Designing a minibinder against an invasion associated locus B family protein

The target was an invasion associated locus B family protein from Gammaproteobacteria.

Target sequence: LAMELTLVGDRIEGVLLLPFGLVLDQGVVLQIDELPQGQALRFRTCLPAGCVVPVSFDARQTAALRAGTALKAKVLPEGGQATVMTISLK

Starting binder sequence: QITIRIFAAENSLIVIAAAKSKKDLELARELGSSLFDNLSKSLGPKNASFALFDDPSDDAFYRALEKAASGFSDDDKKTMLAQHDAFASI

Backbone model:
Amino acid sequence: LAMELTLVGDRIEGVLLLPFGLVLDQGVVLQIDELPQGQALRFRTCLPAGCVVPVSFDARQTAALRAGTALKAKVLPEGGQATVMTISLK
Amino acid sequence: QITIRIFAAENSLIVIAAAKSKKDLELARELGSSLFDNLSKSLGPKNASFALFDDPSDDAFYRALEKAASGFSDDDKKTMLAQHDAFASI
Repeated sequence: LAMELTLVGDRIEGVLLLPFGLVLDQGVVLQIDELPQGQALRFRTCLPAGCVVPVSFDARQTAALRAGTALKAKVLPEGGQATVMTISLK
Repeated sequence: QITIRIFAAENSLIVIAAAKSKKDLELARELGSSLFDNLSKSLGPKNASFALFDDPSDDAFYRALEKAASGFSDDDKKTMLAQHDAFASI
């Protein structure tokens, strides 16, 4: 798993690099603590190092991430059940 | 503008934060070290590294990554370099 985050002003743009073996057309749902979860994000492409998912966080989400809250990525492994990858920021 | 890249392999973690201005470097250090502290909790000090630079170029990130990963296994190093190539290609 890898991630790039760019903070500009009070917003974050970024990219997740997720492992292979995920059901791509189900996408990725992000959860920041108790904030409302968004719609599923689409995979952009898969590269040798993993599958790419562009992400963006508005000002409220960015403030929560800066405060060190948990970031979770909800994914569906091929042939498996929905799974949570936790990225702790606290 | 602040850029943070997170590289994770099986038993290792590297967080690299970069920005050009002194003000942005203070923010990059704060966010980057918070991410590092939280993500490295389950790792030994030899398996995790945080670096802060005043050059957000891909080349500076690559050099910082090579240096930080020099003591890791060949497999972890290969994984992290592939992750860097993915970010540089996006």

Every structure and binding outcome here was predicted from a modelled interface, not measured.

1. Asparagine in place of Ser34, in the binder's first helix, was evaluated for its effect on binding, and the prediction was neutral. Serine had only grazed target Gly68, and asparagine only grazed target Leu89, so neither offered much grip. The starting design remained the template, the best design so far and the base for the next mutation.

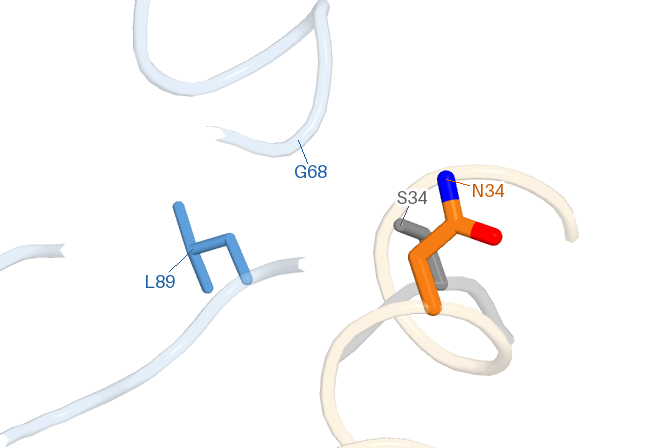
Asparagine (orange) in place of Ser34 (gray), with target Gly68 and Leu89 in blue. These views use one predicted model apiece and draw its polar contacts as dashes; the description keeps to bonds found in a majority of the models.

2. Judged against the template, lysine in place of Phe87 conferred greatly diminished predicted binding. From the third helix, the phenylalanine ring had covered Ala2, Met3 and Glu4 on a target strand, whereas lysine reached only Glu4. A slim, charged side chain was probably a poor substitute for that broad nonpolar face, even beside an acidic residue. Phe87 stayed.

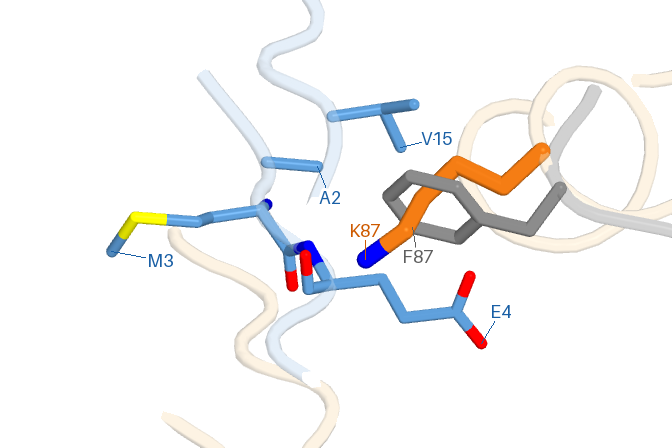
Lysine in place of Phe87, with target Ala2, Met3, Glu4 and Val15.

3. The design with methionine in place of Arg5, on the first strand, paralleled the template in predicted binding. Methionine still lay against target Glu4 but could not form arginine's salt bridge, and binder Thr3 lost its contact with that glutamate. The charge pair therefore seemed dispensable, though the mutation was not kept.

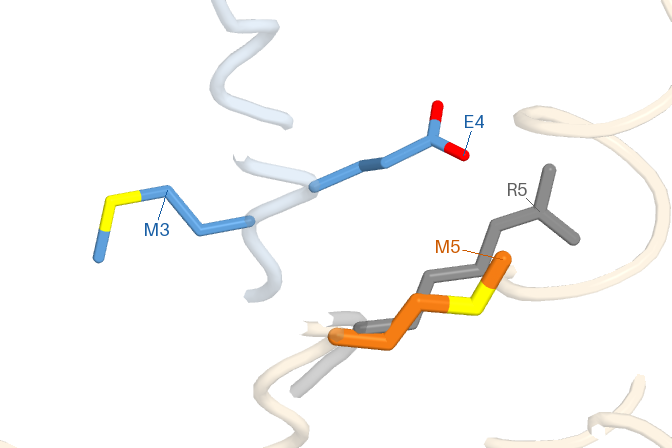
Methionine in place of Arg5, with target Met3 and Glu4.

4. With glycine in place of Asn38, the design ended up a stronger predicted binder. Asparagine, in the first helix, had hydrogen bonded to the backbone of target Leu89 and rested against Leu89 and Lys90. Glycine hardly touched that stretch, but binder Leu39 gained a backbone hydrogen bond with target Ser88, and binder Ser42 settled against the same serine. Removing the side chain may have let the helix sit closer. This design became the template.

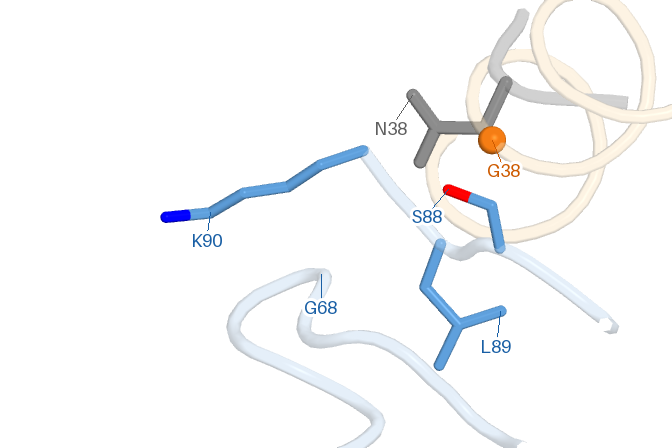
Glycine in place of Asn38, with target Ser88, Leu89 and Lys90.

5. The design with tyrosine in place of Lys41 showed essentially unchanged predicted binding. This first-helix lysine had leaned on target Lys90, while tyrosine found no lasting partner, suggesting that the contact mattered little. The template stood.

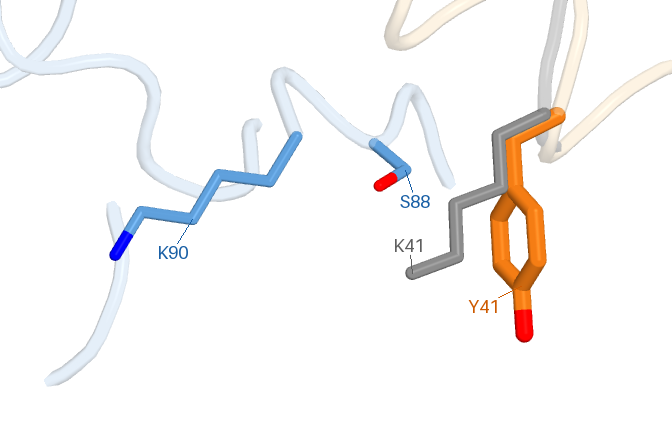
Tyrosine in place of Lys41, with target Ser88 and Lys90.

6. Tyrosine in place of Ser34 and leucine in place of Phe87 were evaluated together, and the prediction was unfavorable. Where serine had made only glancing contacts, tyrosine hydrogen bonded to the backbone of target Arg66 and Gly68 and lay against Arg66 and Lys90. Leucine, however, kept only Glu4 of the ring's target partners, losing Ala2, Met3 and Leu17. Binder Ala86 gained contact with target Leu47, but the salt bridge from binder Glu30 to target Arg66 disappeared, as did the recent contacts with target Ser88. Neither mutation could be blamed alone, and both were dropped.

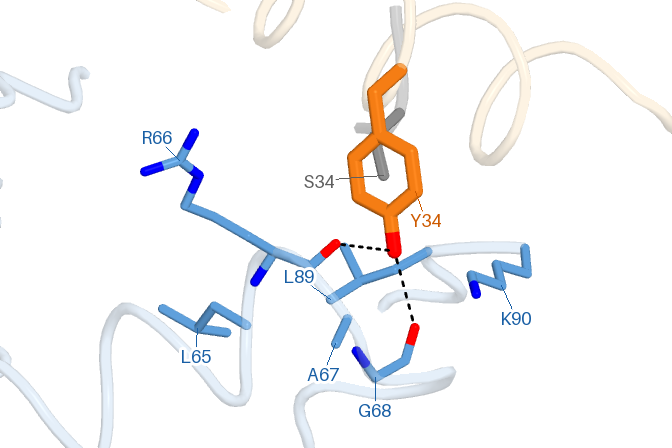
Tyrosine in place of Ser34, with target Arg66, Gly68 and Lys90 among the residues drawn.

7. Compared with the template, aspartate in place of Glu30 conferred no real change in predicted binding. The shorter acid, in the first helix, lost the salt bridge to target Arg66, and binder Ser42 came away from target Ser88. This salt bridge also appeared to be worth little, and the template was retained.

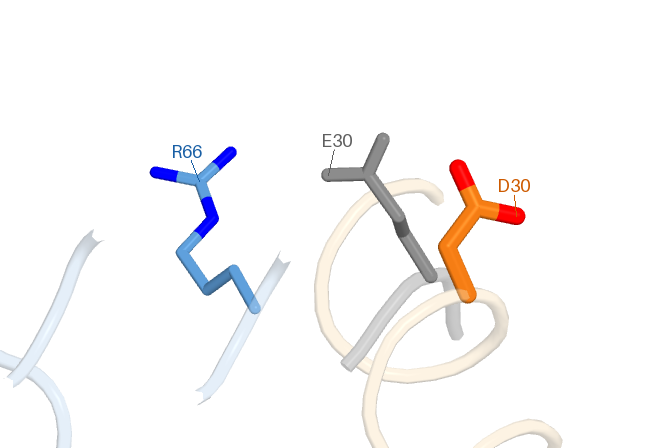
Aspartate in place of Glu30, with target Arg66.

8. The design with aspartate in place of Glu30 and lysine in place of Leu39 underperformed the template in predicted binding. Leucine, in the first helix, had touched target Ile87 and shared a backbone hydrogen bond with target Ser88, and lysine held neither. The bridge to target Arg66 went again, along with contacts from binder Gln1 and Ser42, although binder Ser34 gained a bond to the backbone of target Leu65. Since aspartate alone had been neutral, lysine was the likely cause, perhaps because its long, charged side chain found no partner there. Neither mutation was kept.

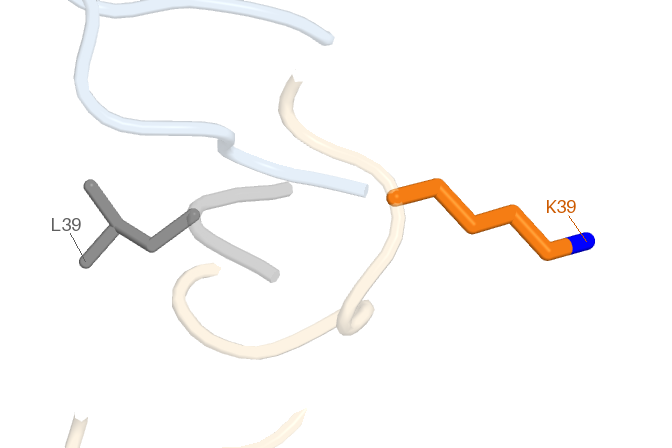
Lysine in place of Leu39, with the old binder laid onto the new pose and no target residue near enough to draw.

9. With isoleucine in place of Ala8 and leucine in place of Phe87, the design was predicted to bind much like the template, which stayed. On the first strand, isoleucine preserved alanine's packing and backbone hydrogen bond with target Leu1. Leucine held target Met3 and Glu4 but gave up Ala2 and Leu17. A smaller nonpolar residue thus seemed tolerable at binder position 87, casting some suspicion on the tyrosine in design 6, although isoleucine might have masked a cost here.

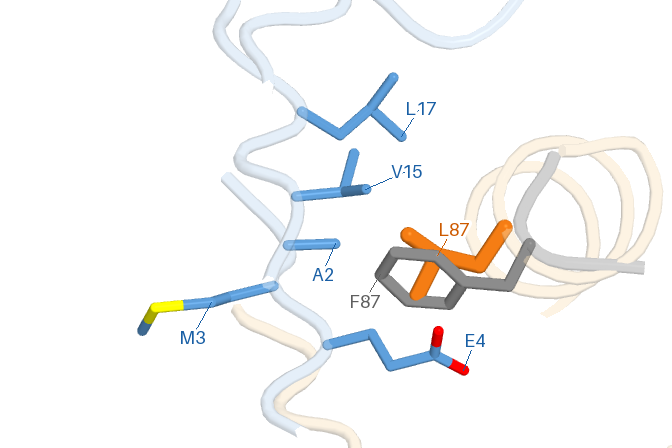
Leucine in place of Phe87, with target Ala2, Met3, Glu4, Val15 and Leu17.

10. The design with isoleucine in place of Ala8 and glutamine in place of Ile90 showed improved predicted binding. Ile8 again kept the contacts with target Leu1. At the binder's tail, glutamine traded nonpolar contacts with target Leu47 and Val52 for a hydrogen bond to target Arg44, a natural partner for an amide oxygen. Binder Leu27 met target Arg66 and binder Ser34 bonded to the backbone of target Leu89, while the Glu30 salt bridge and the hold on target Ser88 faded. Glutamine made the more visible change, but neither mutation was tested alone. Both entered the template.

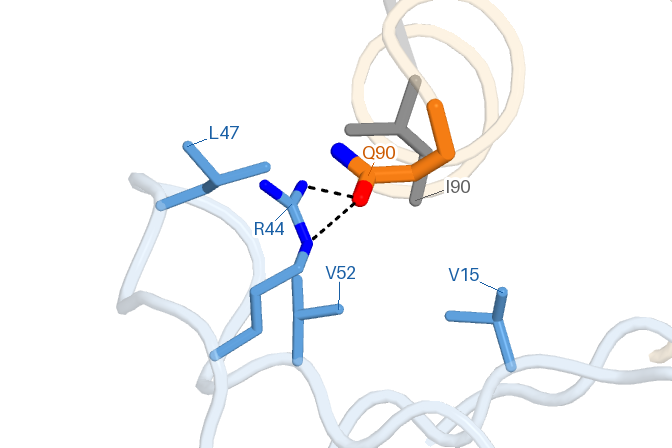
Glutamine in place of Ile90, with target Val15, Arg44, Leu47 and Val52.

11. Isoleucine in place of Gln83, in the third helix, was assessed, and the predicted effect on binding was strongly unfavorable. Both side chains lay against target Ala2 and Leu17, but only glutamine could hydrogen bond to the backbone of target Leu1. Binder Phe87 also lost target Leu17, and binder Ser34 lost its bond to target Leu89. The missing amide, or an awkward fit of the branched side chain, may have been responsible. Gln83 stayed.

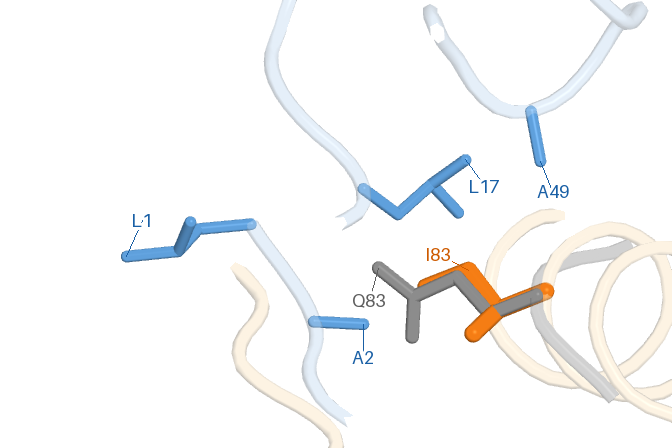
Isoleucine in place of Gln83, with target Leu1, Ala2, Leu17 and Ala49.

12. Judged against the template, asparagine in place of Leu39 conferred improved predicted binding. By now leucine only brushed target Ile87 and Ser88, whereas asparagine nestled against Ser88 and hydrogen bonded to its backbone. A compact, neutral amide apparently suited this spot better than leucine or the earlier lysine. Binder Thr3 also gained a hydrogen bond to target Thr6, and binder Gln90 reached target Val15, while binder Ile6 lost its packing against target Met3 and Ser34 its bond to target Leu89. The mutation was carried forward.

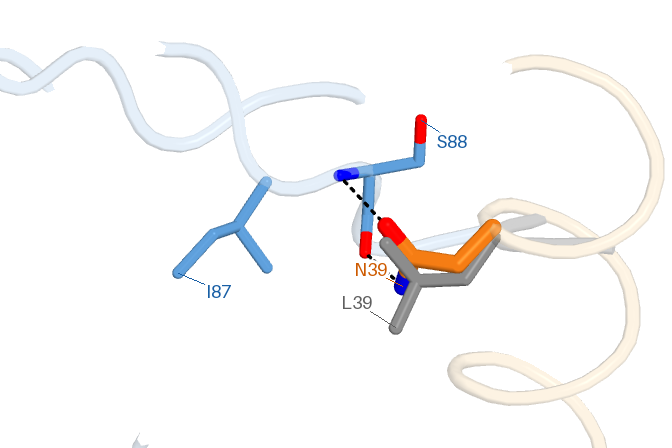
Asparagine in place of Leu39, with target Ile87 and Ser88.

13. The design with leucine in place of Ile6 and valine in place of Ala69 roughly matched the template in predicted binding. Leucine kept the first strand's backbone hydrogen bond with target Met3 and packed against that methionine, as did binder Leu35. Position 69, in the binder's second helix, had no stable target contact either way. The added packing brought no evident gain, and the pair was not adopted.

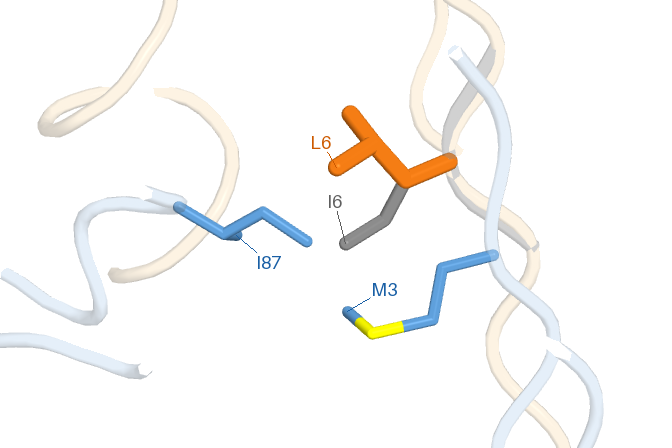
Leucine in place of Ile6, with target Met3 and Ile87.

14. With glutamine in place of Ser34, the design ended up with about the same predicted binding as the template. Serine had skimmed target Leu89 and Lys90, while glutamine bonded to the backbone of target Arg66 and Leu89 and rested on Lys90. The contacts did not explain why this failed to help. Ser34 remained.

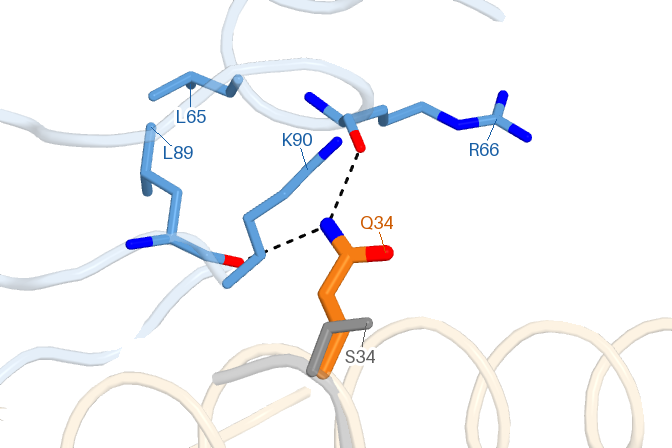
Glutamine in place of Ser34, with target Leu65, Arg66, Leu89 and Lys90.

15. The design with asparagine in place of Leu27, in the first helix, showed little change in predicted binding. Leucine's packing against target Arg66 dwindled to a light touch. Binder Ser34 regained its bond to target Leu89 and binder Thr3 lost its bond to target Thr6, shifts that may have cancelled out. The template was unchanged.

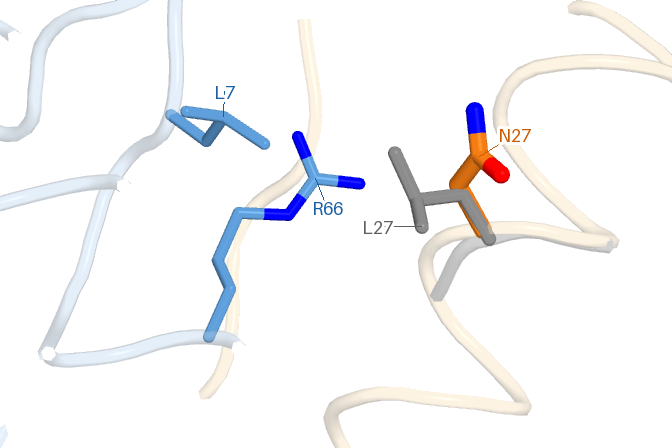
Asparagine in place of Leu27, with target Leu7 and Arg66.

16. Proline in place of Arg5 was evaluated, and the prediction was strongly unfavorable. Proline still touched target Glu4 without the salt bridge, but so had methionine, at no apparent cost. More plausibly, proline's rigid ring and missing backbone NH strained the strand whose neighboring residues paired with the target, although those bonds persisted. Elsewhere, binder Gly38 took over from Ser42 in hydrogen bonding to target Ser88, and binder Gln83 lost target Ala49. Arg5 was retained.

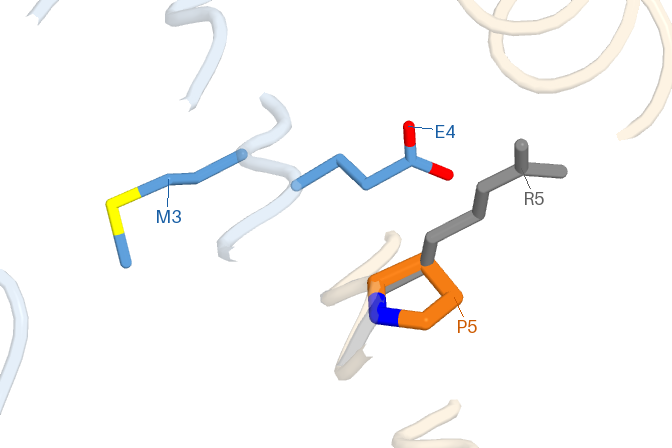
Proline in place of Arg5, with target Met3 and Glu4.

The best overall was design 12, which had a confidently modelled interface and was predicted to bind far better than the start. It carried isoleucine in place of Ala8, glycine in place of Asn38, asparagine in place of Leu39 and glutamine in place of Ile90.

Final binder sequence: QITIRIFIAENSLIVIAAAKSKKDLELARELGSSLFDGNSKSLGPKNASFALFDDPSDDAFYRALEKAASGFSDDDKKTMLAQHDAFASQ

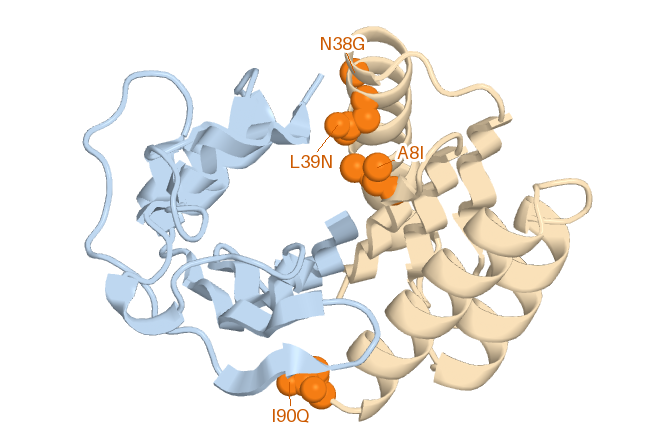
The final complex, with the target pale blue, the binder pale orange and side chains that differ from the start as orange spheres.

The predictions favored a binder whose first strand paired, through the backbone of positions 2, 4, 6 and 8, with target Leu7, Leu5, Met3 and Leu1. In the third helix, they favored glutamine at 83 and a large nonpolar residue at 87, where phenylalanine covered the most ground around target Ala2 and Leu17. Facing target Ser88 to Lys90, they preferred glycine at binder position 38 and asparagine at 39. Glutamine at binder position 90, reaching target Arg44, was favored in company with isoleucine at 8.

They argued against proline at binder position 5, isoleucine at 83, lysine at 87 and probably lysine at 39. Salt bridges to target Glu4 and Arg66 appeared optional, and extra hydrogen bonds from binder position 34 brought no predicted gain.